An exposed valine stands out among the mostly charged and polar side chains along one helical stretch of the target, an OmpA-like domain-containing protein from an Acidobacteriota bacterium. A 65-residue minibinder was modelled against this surface. All structures were computer-generated, and the effects on binding were predicted by evaluating those models rather than measured.

Target: MENIKLTIATLCIILIWAGHSFAQNPPKFDEFGDVNCEDEMARLDNLAVQLQTDPGTVGHIIVYGGRFGRRGEARARASRIKTYLVKTRGVDASRILTIDGGYRENLAVEIWMWPRSVGVPKASPTVELKDVRFKKGKIKKRDYYHCGEMY

Starting binder: SRRERRREKRELERQQRRYSRSFRRQFERILRRGSSEQAQQNLQQLVQQYGQAQRAFNAAIAALD

A model of the two together, with the target as the first chain:
Amino acid sequence: MENIKLTIATLCIILIWAGHSFAQNPPKFDEFGDVNCEDEMARLDNLAVQLQTDPGTVGHIIVYGGRFGRRGEARARASRIKTYLVKTRGVDASRILTIDGGYRENLAVEIWMWPRSVGVPKASPTVELKDVRFKKGKIKKRDYYHCGEMY
Amino acid sequence: SRRERRREKRELERQQRRYSRSFRRQFERILRRGSSEQAQQNLQQLVQQYGQAQRAFNAAIAALD
């Protein structure tokens, strides 16, 4: 009787630990604002190596436009990031997925490196479109579309 | 003071950019040597060092906000 009680209590403890480990999503890989090209490329080089190390993973790139930014700046940044990873670092295009994040106070990039089985990370905007005050004019430089081209 | 914190923040950001430049030069140097098993290990060690440094920079910069 006492041996059975101890065995049951031990199994419950093991199941609790297994359940907690079983349910966790991987943490955010990186997050940054409107950093310069050298800094952005360094972060992307790190991602490229980690994607190679973990071949079953997908890099999710969520980009947020700034509250006082230019129209299309988030889309341009997402394109620049994917182009660098795919064309300059040779990452398979199917392993880099971009996500329209909506808006935050400032332009921001989140990188999530998740196994395919985990799915797609959720964007976390903090500014609604109705509260955005777009600057006038086009996105200033077409070279912002291809950070690696500045080599 | 606020003025002093802003000055320190700008200096840390400059150091972070210099670190990123140095990291990228080393990264490219390793890639030019090819794709041997040793080169792959060197890349993994380099990016691990980069990640640690960036976390330290980001924490120090955030403390000055």

The binder presented two helices. On the first, F27 lay against the target's V49, D45 and R89, and F23 against A42 and D45, while S20, R21, R24 and E28 made polar contacts. On the second, V47 met the target's N46 and V49, and Y50 covered A42, R43 and N46. Each round mutated the running best, initially this design, and mutations were kept only if they improved on it.

Round 1 changed F to Y at position 27 and L to E at position 31, and was predicted to destabilize the complex severely. No reliable binding arrangement emerged. Tyrosine added a hydroxyl to the ring lying across the target's D45, V49 and R89, while glutamate replaced a leucine that only grazed R89. Either could have been responsible.

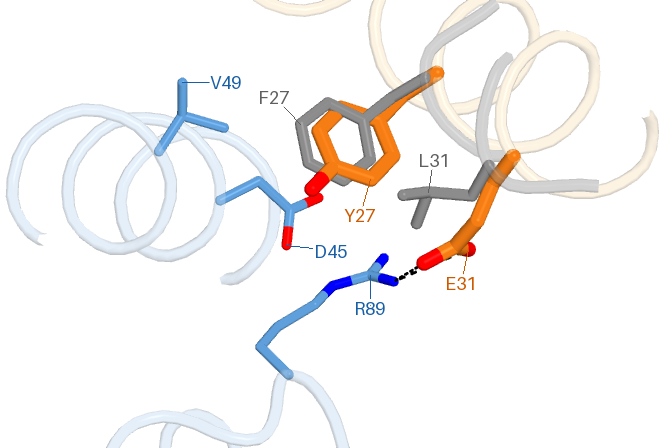
F27Y and L31E near target D45, V49 and R89, with old side chains in gray, new ones in orange and target residues in blue. Dashes in these pictures mark polar contacts in a single prediction; the text follows the consensus of the predictions, so the two can differ.

Round 2 paired F to K at position 27 with Y to L at position 50. A large predicted destabilization followed, and the binder could not be placed with confidence. Each helix lost an aromatic ring, and the lysine may also have brought positive charge close to the target's R89.

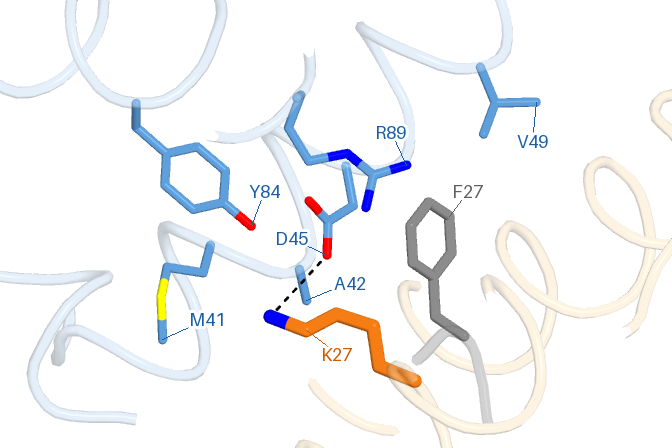
F27K with target residues including D45, V49 and R89.

In round 3, S to A at position 20 was predicted to destabilize the complex greatly. The serine had donated a hydrogen bond to the target's D39, which alanine cannot do. Since removing this hydroxyl alone left no dependable pose, the bond probably helped hold the first helix in place.

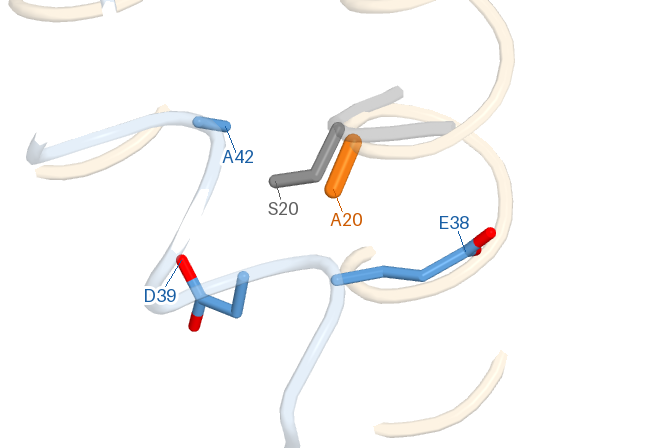
S20A beside target E38, D39 and A42.

Round 4 tested Y to S at position 50, and predicted stability fell sharply, with no convincing pose. Serine retained a hydroxyl but lacked the ring that had spread over the target's A42, R43 and N46. The size and flat surface of tyrosine therefore seemed to matter.

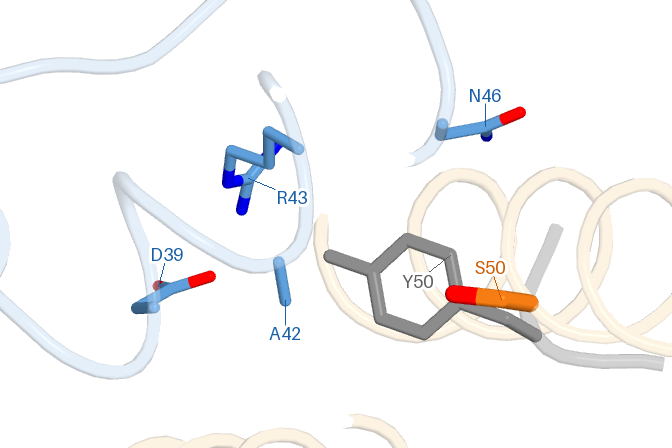
Y50S facing target D39, A42, R43 and N46.

R to V at position 24 and L to N at position 31, in round 5, were together predicted to be strongly destabilizing. The model found no settled interface. R24 had lain along the target's E38, M41 and A42, formed a salt bridge with D45 and hydrogen-bonded to Y84. Short, nonpolar valine could not reproduce that network, making it the likelier cause, although the mutations were not separated.

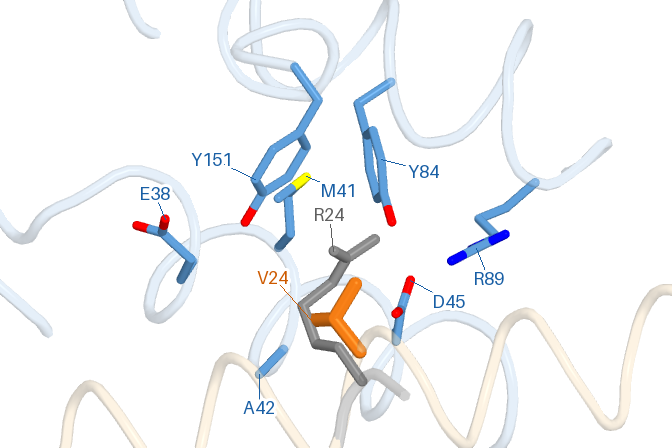
R24V among target residues including E38, M41, D45 and Y84.

Round 6 combined F to E at position 27 with Q to W at position 54. The complex was predicted to be much less stable, and its geometry became uncertain. Glutamate put an acid where the ring had touched the target's acidic D45. Tryptophan added bulk where glutamine had only brushed D39 and R43.

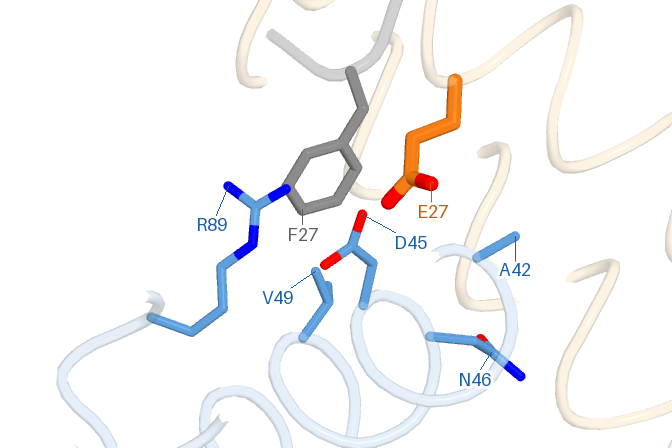
F27E with target residues including D45, V49 and R89.

Round 7 changed R to Q at position 21, which left predicted stability essentially unchanged. Glutamine still rested against the target's E38 and replaced the salt bridge with a hydrogen bond. A positive charge thus appeared dispensable here, but without a gain the running best kept its arginine.

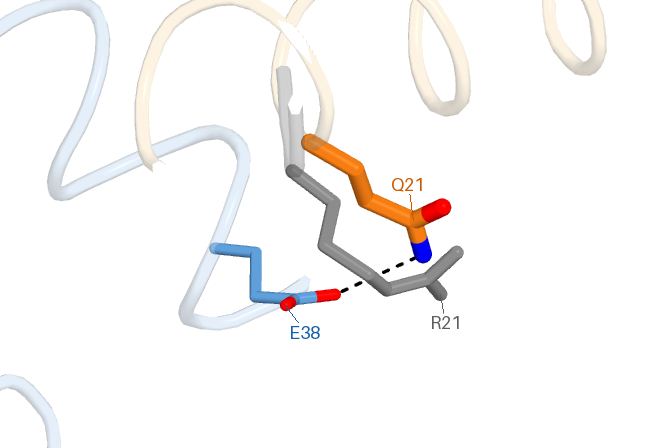
R21Q next to target E38.

Round 8 introduced R to E at position 17 and F to E at position 27, a pair predicted to destabilize the complex heavily. Again no trustworthy pose remained. R17 had leaned on the target's N36, but the effect of reversing its charge could not be told apart from that of losing the F27 ring.

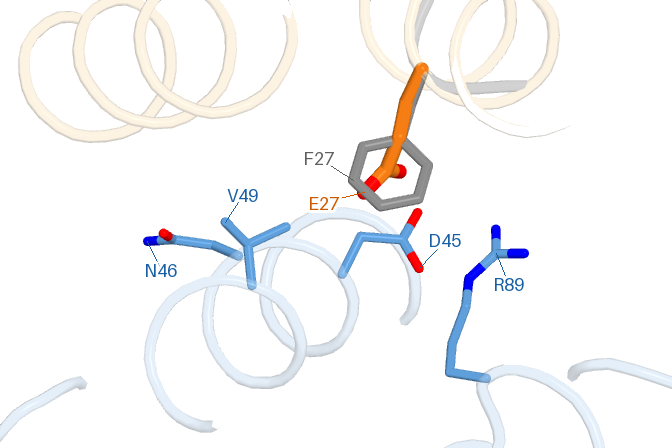
F27E overlaid on the earlier design's pose, near target D45, N46, V49 and R89.

For round 9, S to A at position 20 was joined by F to W at position 27. The prediction was a major destabilization, with no well-defined interface. Removing the hydroxyl that bonded to the target's D39 had done as much alone, so this said little about whether a larger ring could fit beside V49.

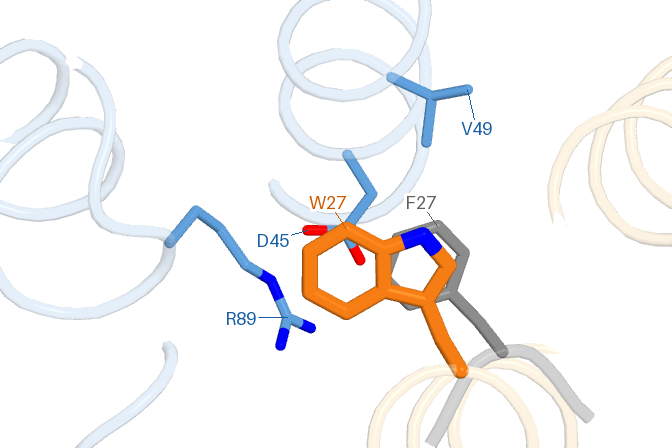
F27W against target D45, V49 and R89.

Round 10 made F to L at position 27 and E to P at position 28, and the complex was predicted to lose much of its stability. The binder had no clear placement. Leucine offered the target's V49 a smaller hydrophobic partner, while proline removed the salt bridge to R89 and may have distorted the helix, since it lacks a backbone amide hydrogen.

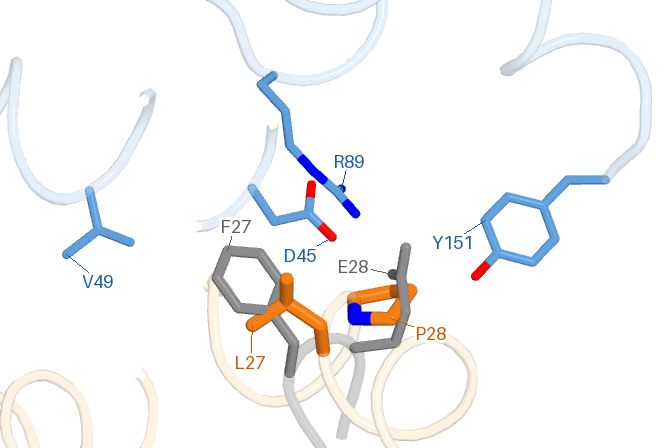
F27L and E28P overlaid on the earlier design's pose, with target D45, V49, R89 and Y151.

Round 11 changed Q to E at position 16 and Q to R at position 44, and was predicted to stabilize the complex greatly. Where glutamine had hardly reached the target's R43, E16 formed a salt bridge with it, though it also pressed against the like-charged D39. R44 gave up the hydrogen bond to the target's T53 and only skimmed V49 and T53. Elsewhere, the binder's Q54 settled against R43 and hydrogen-bonded to it. Neither mutation could be credited alone, and both entered the running best.

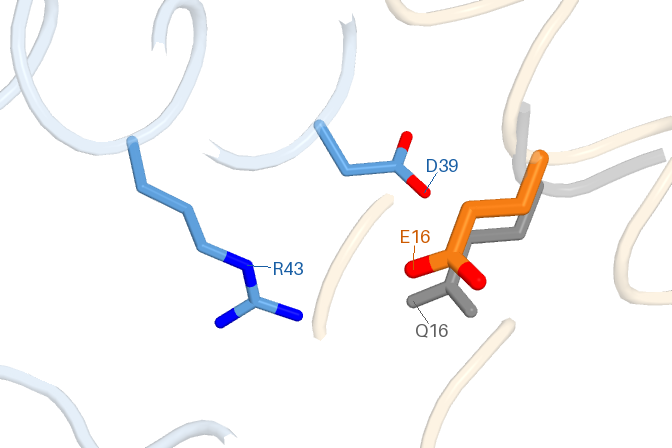
Q16E near target D39 and R43.

In round 12, R to Q at position 24 with R to Y at position 44 caused a steep predicted destabilization and left the pose unresolved. Neutral glutamine could not maintain the salt bridges that R24 now made with the target's E38 and D45. This fitted round 5, although replacing the lightly engaged R44 may also have contributed.

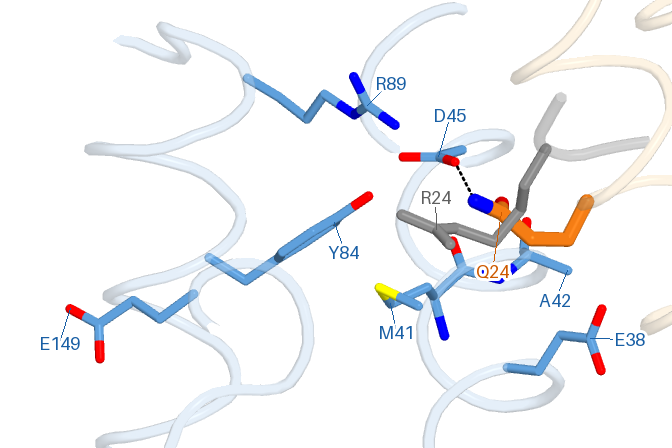
R24Q among target residues including E38, D45, Y84 and R89.

Round 13 tried S to I at position 22, which was predicted to destabilize the complex. Neither residue made lasting contact with the target. The binder's R24 gained packing against E38 and its N58 bonded to D30, while E16 lost packing against D39. These shifts did not readily explain the decline.

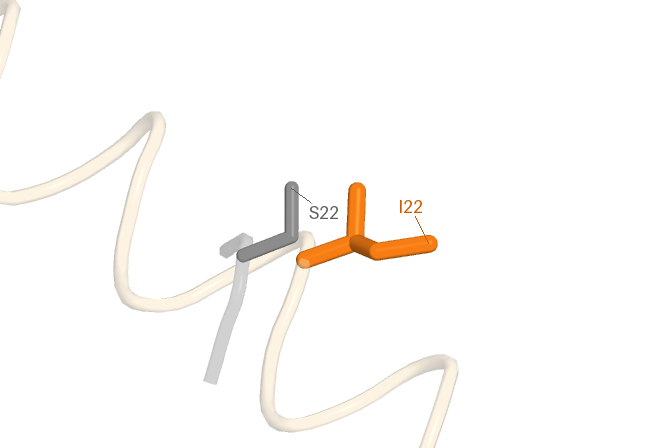
S22I, with no target residue close enough to be drawn.

R to E at position 21 and L to M at position 43 made up round 14. They were predicted to destabilize the complex markedly, and no credible pose survived. The binder's L43 had made only glancing contact with the target's V49, whereas the new glutamate sat at a position facing E38. Repulsion between the acids was plausible, and consistent with neutral glutamine being tolerated there.

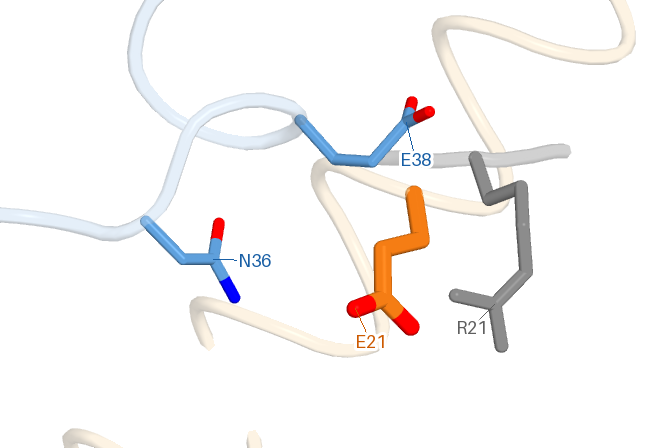
R21E beside target N36 and E38.

Round 15 brought R to E at position 17 together with Q to N at position 54, and the pair was predicted to stabilize the complex. E17 lay against the target's N36, as arginine had. The shorter N54 lost its packing against R43 but kept the hydrogen bond and added one to D30, on a target strand. The binder's N58 also bonded to D30. This extension of the interface may have helped, though the mutations were not tested singly. Both were carried forward.

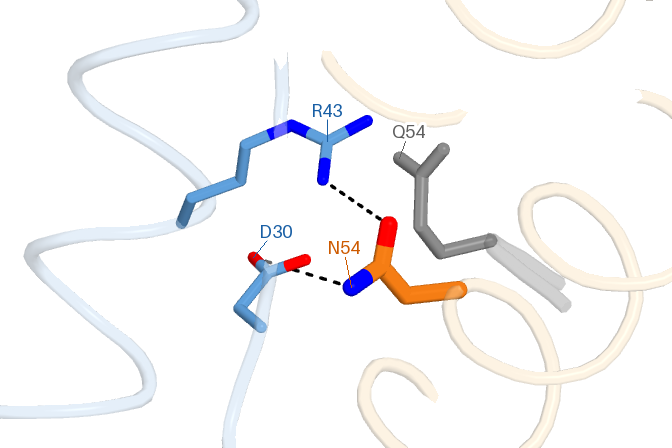
Q54N with target D30 and R43.

In round 16, E to Q at position 16 restored the original residue and was predicted to stabilize the complex further, so it joined the running best. A hydrogen bond replaced the salt bridge to the target's R43, and the like-charge pairing with D39 disappeared. That relief apparently outweighed the loss of R43 contacts from the binder's Y50, N54 and N58. It also hinted that R44 had driven the gain in round 11, although its sparse contacts did not show how, and positions 17 and 54 had since changed.

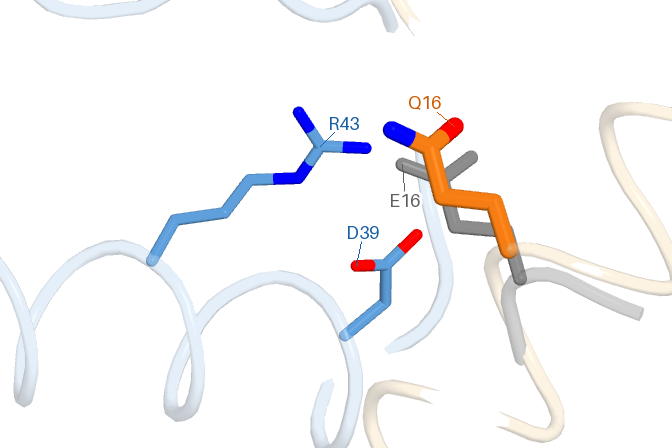
E16Q near target D39 and R43.

Round 17 changed E to F at position 17 and L to G at position 43, with a predicted destabilization as the result. Phenylalanine still touched the target's N36 but could not keep the hydrogen bond that E17 had by then formed. Glycine, which also favors helices poorly, lost leucine's packing against V49, and the binder's F27 lost contact with R89. Either mutation could have accounted for the setback.

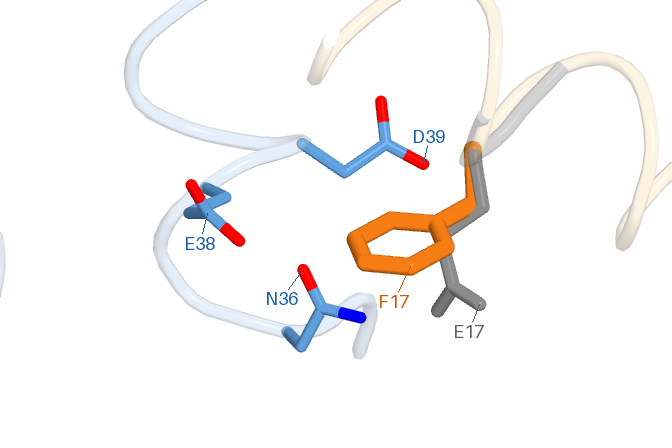
E17F near target N36, E38 and D39.

The overall best was the design from round 16, carrying E17, R44 and N54 as its only differences from the start. Its modelled interface was confident, and the complex was predicted to be far more stable than the original.

Final binder: SRRERRREKRELERQQERYSRSFRRQFERILRRGSSEQAQQNLRQLVQQYGQANRAFNAAIAALD

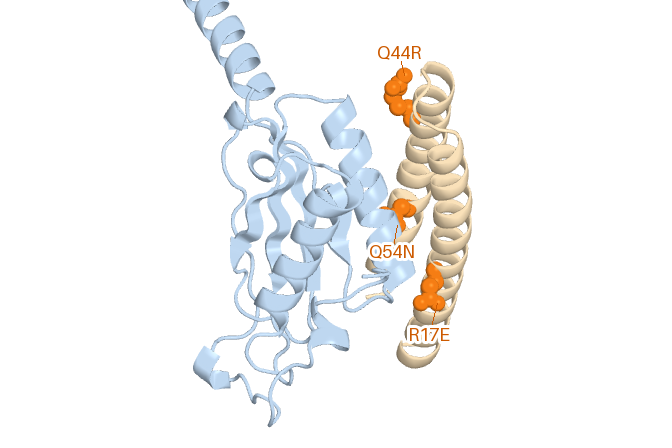
The whole final complex, with the target in pale blue, the binder in pale orange and side chains that differ from the start as orange spheres.

For this target, the predictions favored a nonpolar center framed by well-matched polar groups. The clearest evidence supported the binder's S20 hydroxyl at target D39 and its Y50 ring over A42 and N46, since removing either alone was very costly. Keeping F27 beside V49 and R89, and R24 paired with D45, was also favored, though their replacements always came with a second mutation. F23, L43 and V47 completed the modelled packing, and E28 bridged to R89.

At the edges, the predictions favored neutral glutamine at 16 for the target's R43, and arginine or glutamine at 21 for E38. The best design also placed glutamate at 17 against N36, asparagines at 54 and 58 against D30, and arginine at 44, with individual contributions unresolved. The predictions argued against acids at positions 16 and 21, near the target's D39 and E38, against shrinking the central aromatic side chains, and against isoleucine at 22, even though it lay outside the interface.